# Editing a minibinder against a DUF190 protein

The target is a DUF190 domain-containing protein from Acidobacteriota.

Target sequence: MKLMVIFLAETETHGDIPLYEALVRKLNQKGVQGASVMRGVMGFGKDHHVHRGRLFGVSDDRPVMIVAADSEENLRNVVPSLRKLAPSAPILLMDAEQL

Starting binder: GPMPTFVDLAEYAGLDVSDAKQVRAFYEEVIRGALKALGDSDSPEAYDRVMLDAHFQAMFFLEDLGLDTSTGKNPNAMSRKDFRALFDELRAQQ

Computed backbone of the complex, before any changes:
């Protein structure tokens, strides 16, 4: 069992659709066991620009984390399709034990 | 298991994504299949689920055939807004 973690910005898009939505839909289409989208309160990437939650009348780009669990084979099989949608988003695999 | 489909995608493996008429006809067939799955439900939640599932099914299949949907610049690729409008139009014709 592996845990896949994908990091992206909430405002990234695929056409007129949020990128995080397209990624979750692709995971579902490919038969991944489950996936969840988590909206971050703050974070930064390679540009070291700290993004944080929206304040009163001021928009800011929040980080988003997608977490999916499945076999390594199933998760690795979907990676080319995920990379097509998100060429530069970090995608991590971690060992996991399902109890 | 795999996500249910609204059309038999294998029948469309030869679809020419540069032919706007073929692509439009494919969107319409996906919508007709989705409308059958929705039935006469008046649930806004069922409507949203089915309409969005149909759009993603069509989008991903057309992308696999080479249609660029990522930038919103290909006129053959329907946006969510335009797909919803066509979905509503075809639903009203039932």
């Amino acid at each position: 069992m592996k845990l896949m973690v994908i990091f992206l910005a909430e405002t990234e898009t695929h056409g007129d659709i949020p990128l995080y939505e397209a990624l979750v839909r692709k995971l579902n289409q490919k038969g991944v066991q489950g996936a969840s989208v988590m909206r971050g309160v703050m974070g930064f990437g390679k540009d070291h620009h700290v993004h944080r939650g929206r304040l009163f009348g001021v928009s800011d780009d929040r980080p988003v984390m997608i977490v999916a669990a499945d076999s390594e084979e199933n998760l690795r099989n979907v990676v080319p399709s995920l990379r097509k949608l998100a060429p530069s988003a970090p995608i991590l695999l971690m060992d996991a034990e399902q109890l | 298991g795999p996500m249910p489909t609204f059309v038999d995608l294998a029948e469309y493996a030869g679809l020419d994504v540069s032919d706007a008429k073929q692509v439009r006809a494919f969107y319409e067939e996906v919508i007709r299949g989705a409308l059958k799955a929705l039935g006469d439900s008046d649930s806004p939640e069922a409507y949203d689920r089915v309409m969005l599932d149909a759009h993603f099914q069509a989008m991903f299949f057309l992308e696999d055939l080479g249609l660029d949907t990522s930038t919103g610049k290909n006129p053959n690729a329907m946006s969510r807004k335009d797909f919803r409008a066509l979905f509503d139009e075809l639903r009203a014709q039932q």

Every structure and every change in binding described here comes from computation, with nothing measured in the lab.

## Around the target's loop

The first variant changes S to M at position 70, in a binder loop whose backbone hydrogen bonds to the backbone of the target's G15. The edit is predicted to weaken binding greatly, and the model can no longer place the binder reliably. A long methionine may not fit where two backbones come so close. The starting design remains the parent, meaning the best design so far, which is replaced only when a variant improves on it.

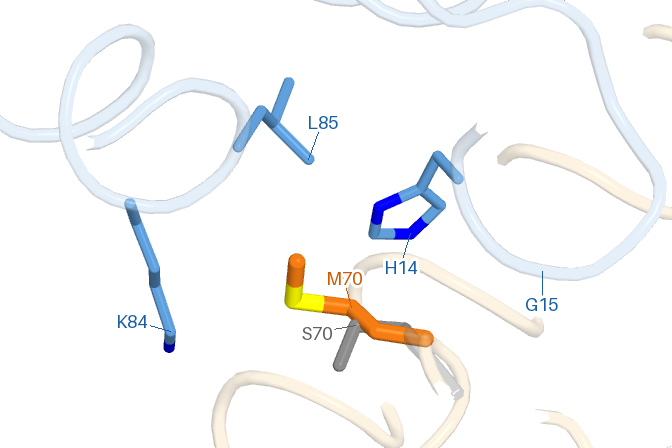
S to M at position 70, with the old side chain in gray, the new one in orange and the target's H14, G15, K84 and L85 in blue. Each close-up shows one of several predicted models, with close polar atoms joined by dashes; the discussion ignores those that don't recur across predictions.

Next comes D to S at position 40, a loop residue with no lasting contact with the target. Predicted binding is about the same. Serine makes no steady contact either, which probably explains the indifference.

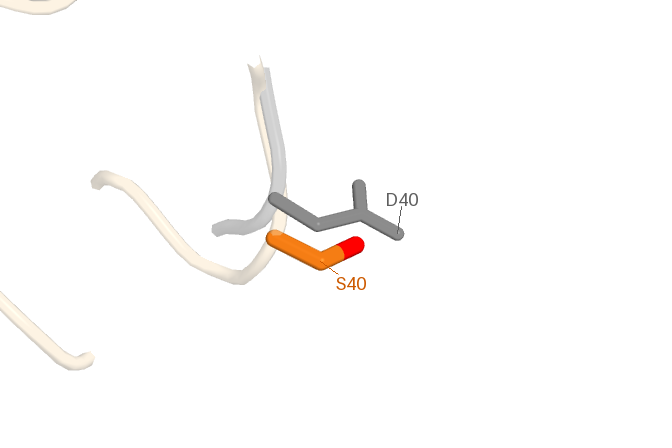
D to S at position 40, with no target residue near enough to draw.

In the binder's second helix, E to R at position 63 replaces a glutamate that hydrogen bonds to the target's H14. This is predicted to impair binding severely, leaving no trustworthy model of the complex. The reversed charge may matter more than the lost bond, since the target's positive K84 lies nearby.

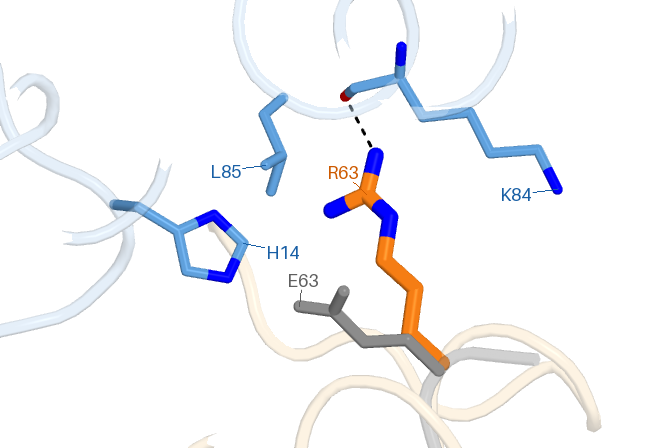
E to R at position 63, with the target's H14, K84 and L85.

On the same helix, H to V at position 55 alters a residue that just grazes the target's I17. The swap is predicted to weaken binding. Valine has no steady hold on the target, suggesting that it is too short to reach I17.

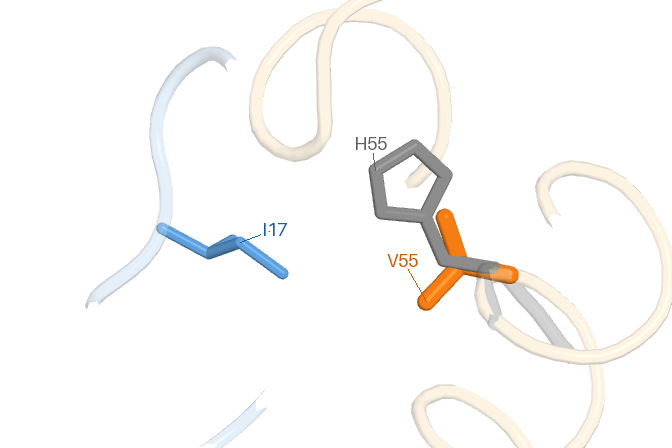
H to V at position 55, beside the target's I17.

R to I at position 80 edits the binder's third helix. The arginine makes a backbone hydrogen bond to the target's D16, rests against I17 and forms a salt bridge with E21. Binding is predicted to weaken. Isoleucine keeps the first two contacts but cannot pair with E21, so the missing salt bridge is the likely cost.

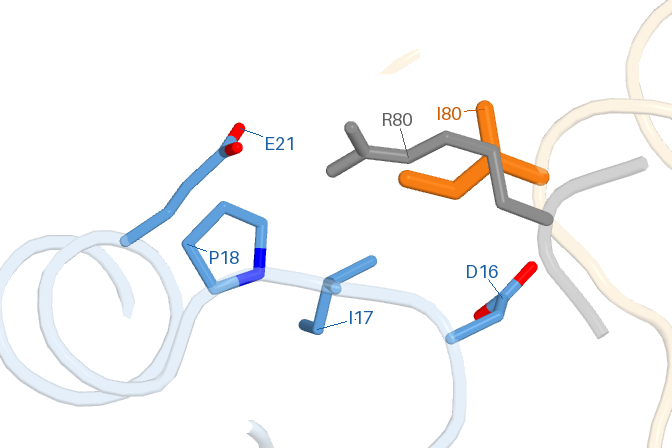
R to I at position 80, with the target's D16, I17, P18 and E21.

One variant combines E to R at position 63, D to F at position 64 and R to D at position 80. In the parent, E63 bonds to the target's H14, D64 brushes its K84, and R80 engages its D16, I17 and E21. Together the edits are predicted to impair binding sharply, and no reliable bound structure emerges. Putting a positive charge near the target's K84 and a negative one near its E21 could cause repulsion at both sites, though each edit's share is unknown.

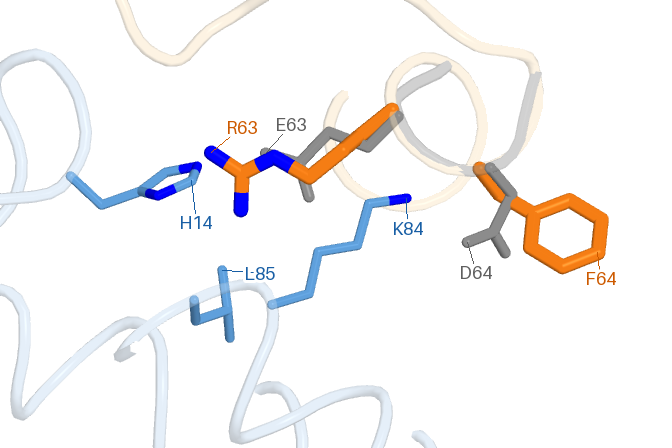
E to R at position 63 and D to F at position 64, laid onto the parent's pose, with the target's H14, K84 and L85.

## The target's helix and neighboring I17

L to D at position 52 changes a second-helix residue in faint contact with the target's E21 and R25. The edit is predicted to strengthen binding. Aspartate forms a salt bridge with R25, a gain that apparently outweighs sitting close to the negative E21. This variant becomes the parent.

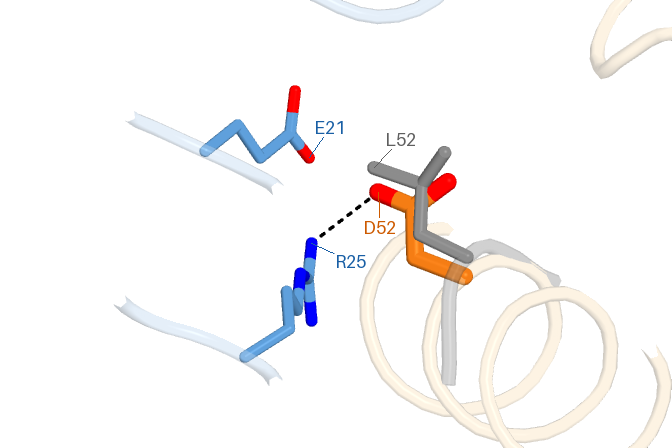
L to D at position 52, with the target's E21 and R25.

The next variant makes three edits: F to I at position 56, F to A at position 60 and T to M at position 69. The binder's F56 lies against the target's I17, E21 and R25, its F60 covers R25, K26 and Q29, and its T69 hydrogen bonds to H14. The combination is predicted to weaken binding greatly, and the binder's placement becomes uncertain. Losing two broad rings and a hydroxyl plausibly strips away much of the interface, but no single edit can be blamed.

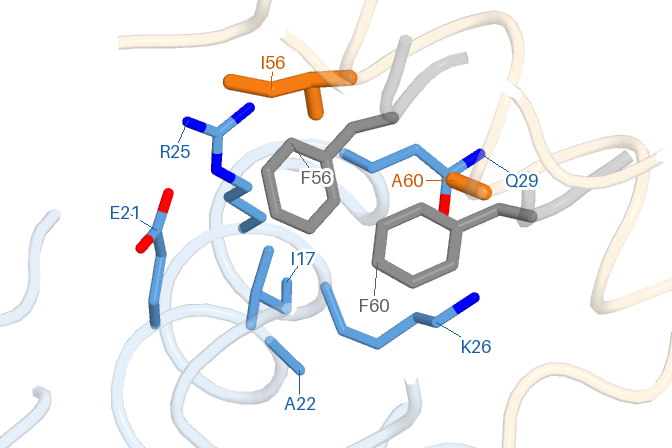
F to I at position 56 and F to A at position 60, with the target's I17, E21, A22, R25, K26 and Q29.

Another trio is D to E at position 53, D to Y at position 64 and R to E at position 80. The parent's D53 pairs with the target's R25, and its D64 skims K84. Its R80 bonds to the target's D16 and E21 while lying near the like-charged R25. A large loss of binding is predicted, with no dependable structure to inspect. Glutamate at 80 would turn attraction to E21 into repulsion, although the other edits may contribute.

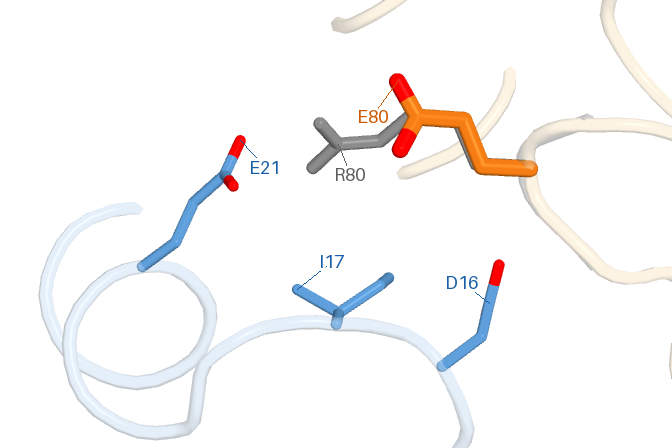
R to E at position 80, laid onto the parent's pose, with the target's D16, I17 and E21.

H to F at position 55 revisits the histidine that only just reaches the target's I17. This substitution is predicted to improve binding. Phenylalanine settles against I17, while the binder's S79 loses contact with the target's D16. Taken with the valine result, this suggests that the site rewards a nonpolar side chain large enough to span the gap. F55 joins D52 in the parent.

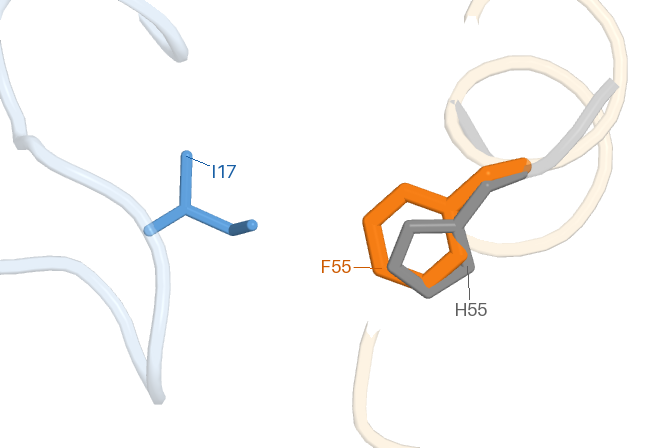
H to F at position 55, beside the target's I17.

F to T at position 60 replaces a ring that now touches the target's R25, K26, Q29 and L85. The edit is predicted to impair binding severely. Threonine still meets K26 and Q29, even hydrogen bonding to Q29, but loses R25 and L85. Elsewhere, the binder's E63 and D64 gain salt bridges to the target's K26 and its M59 meets I17, while its D52 and R80 have less contact with R25. The new polar bonds seem a poor substitute for a broad hydrophobic surface.

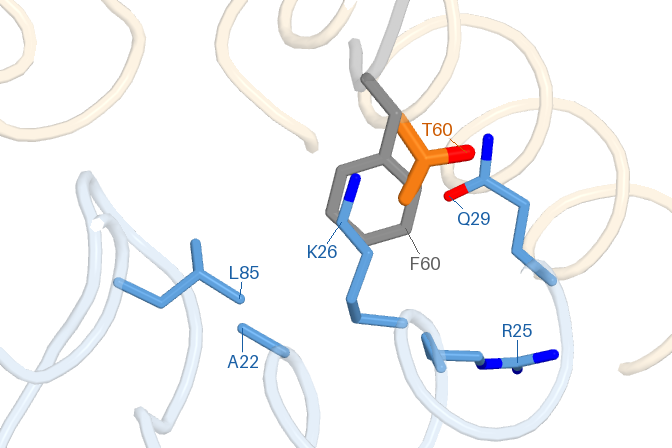
F to T at position 60, with the target's A22, R25, K26, Q29 and L85.

M to E at position 3, D to S at position 52 and T to S at position 71 arrive together. The parent's M3 leans on the target's Q29, its D52 pairs with R25 near E21, and its T71 grazes G15. The set is predicted to weaken binding. E3 now touches and hydrogen bonds to the target's N28, and the binder's S70 meets H14, but S52 hardly reaches R25 and S71 has no steady partner. Losing the R25 salt bridge is a plausible cause, though this variant does not isolate it.

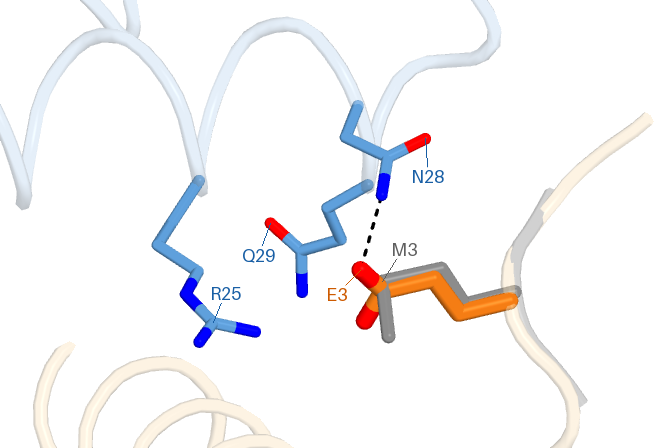
M to E at position 3, with the target's R25, N28 and Q29.

## Between H14 and K84, and beyond the interface

E to D at position 63 shortens the acid that hydrogen bonds to the target's H14. Binding is predicted to stay essentially level. Aspartate turns to the target's K84, making a salt bridge and a backbone hydrogen bond in what looks like an even trade. The parent is unchanged.

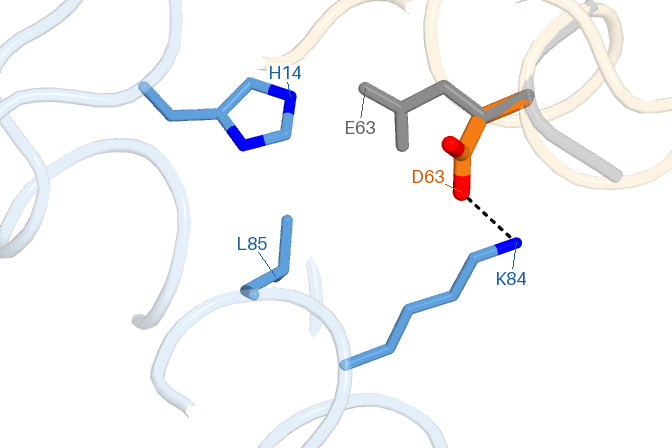
E to D at position 63, with the target's H14, K84 and L85.

The next variant combines G to D at position 14, V to I at position 50 and E to D at position 63. The binder's G14, in a loop, and V50, in the second helix, have no steady target contacts, while its E63 bonds to the target's H14. These edits are predicted to strengthen binding, and all three are carried forward.

D63 again bonds to the target's K84 and now nestles against it too. The binder's S70 gains contact with the target's H14, and its S79 and K81 engage D16. Since D14 and I50 still have no steady target partner and D63 alone is neutral, the contacts do not reveal which edit brings the gain.

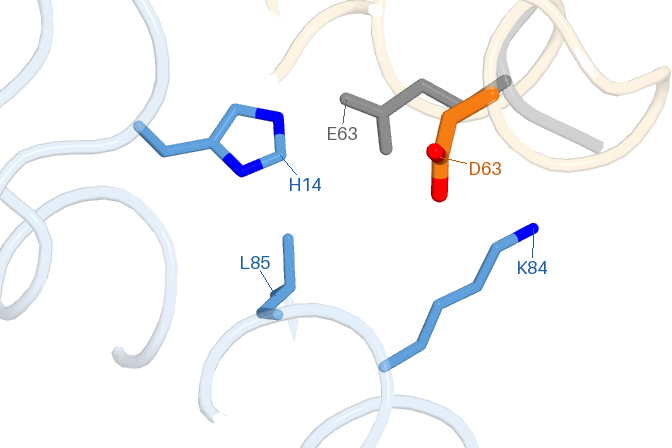
E to D at position 63 in the combined variant, with the target's H14, K84 and L85.

S to N at position 18 alters a binder loop residue that does not engage the target. Predicted binding hardly moves, and the edit is not kept. Asparagine also stays clear of the target. The binder's D63 fits less closely against the target's K84, apparently at little cost.

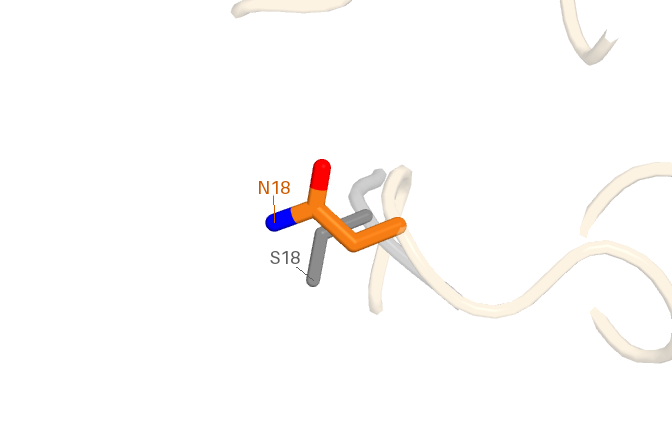
S to N at position 18, with no target residue near enough to draw.

T to E at position 5 changes another loop residue without a steady target partner. Binding is predicted to be much the same, probably because the added charge finds no partner either. The parent keeps T5.

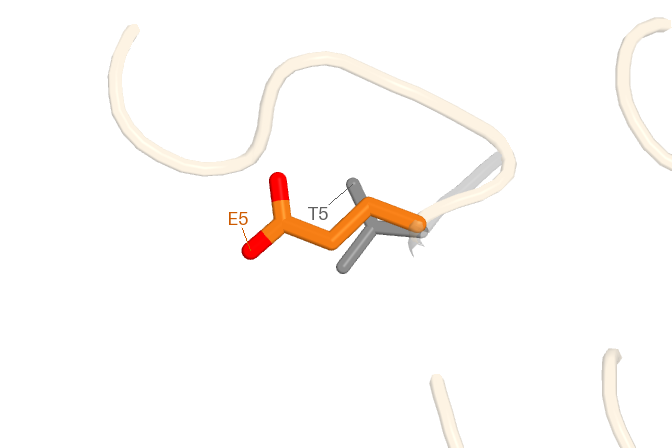
T to E at position 5, with no target residue close enough to show.

## The binder's aromatic face

F to Y at position 55, F to L at position 56 and F to Y at position 60 alter three rings on the second helix. In the parent, F55 touches the target's I17, F56 spans its I17, E21 and R25, and F60 covers its R25, K26, Q29 and L85. The variant is predicted to impair binding greatly and cannot be placed with confidence, so it is set aside. Leucine offers less surface, and tyrosine hydroxyls can be costly to bury, but these effects cannot be separated here.

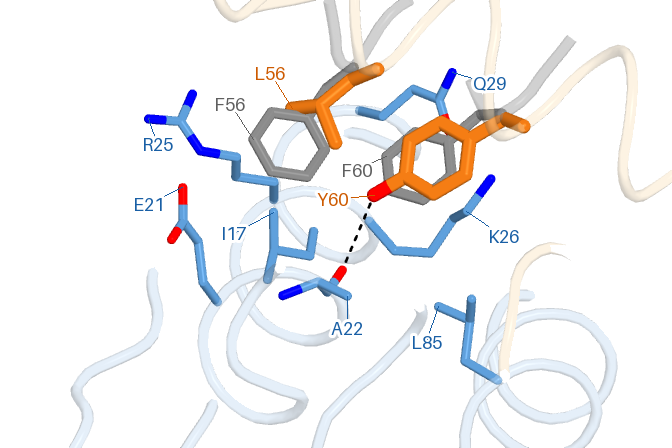
F to Y at position 60 and F to L at position 56, with the target's I17, E21, A22, R25, K26, Q29 and L85.

## What this target wants

The best design overall carries G to D at position 14, V to I at position 50, L to D at position 52, H to F at position 55 and E to D at position 63. It is predicted to bind far better than the starting design, and its interface is modelled with confidence.

Final binder: GPMPTFVDLAEYADLDVSDAKQVRAFYEEVIRGALKALGDSDSPEAYDRIMDDAFFQAMFFLDDLGLDTSTGKNPNAMSRKDFRALFDELRAQQ

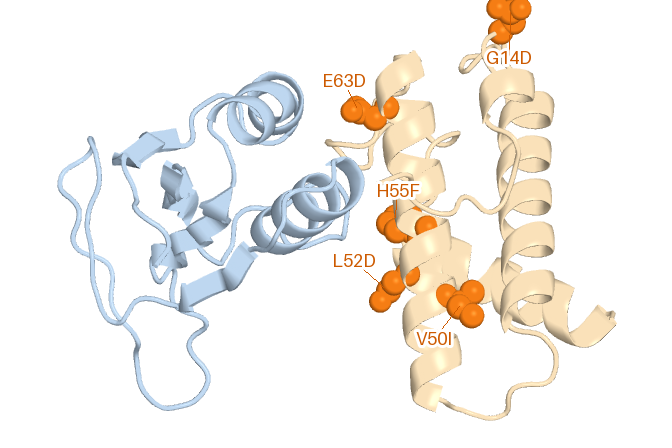
The whole final complex, with the target in pale blue, the binder in pale orange and the side chains that differ from the start as orange spheres.

The predictions favor a binder helix with phenylalanines at 55, 56 and 60, covering the target's I17, its helix from E21 to Q29, and L85. Single edits support the rings at 55 and 60, while the case for 56 rests on its contacts and on combined edits.

Around that core, they favor complementary charges: aspartates at 52 and 53 for the target's R25, arginine at 80 for its E21, and an acid at 63 for its H14 or K84. The binder's small polar T69 and S70 hold the target's loop at H14 and G15, positions 79 to 81 meet its D16, and M3 rests against its N28 and Q29.

The predictions argue against shrinking the rings, reversing the charge at 63, giving up the positive charge at 80, or putting a long side chain like methionine at 70. The single edits tried away from the interface make little predicted difference.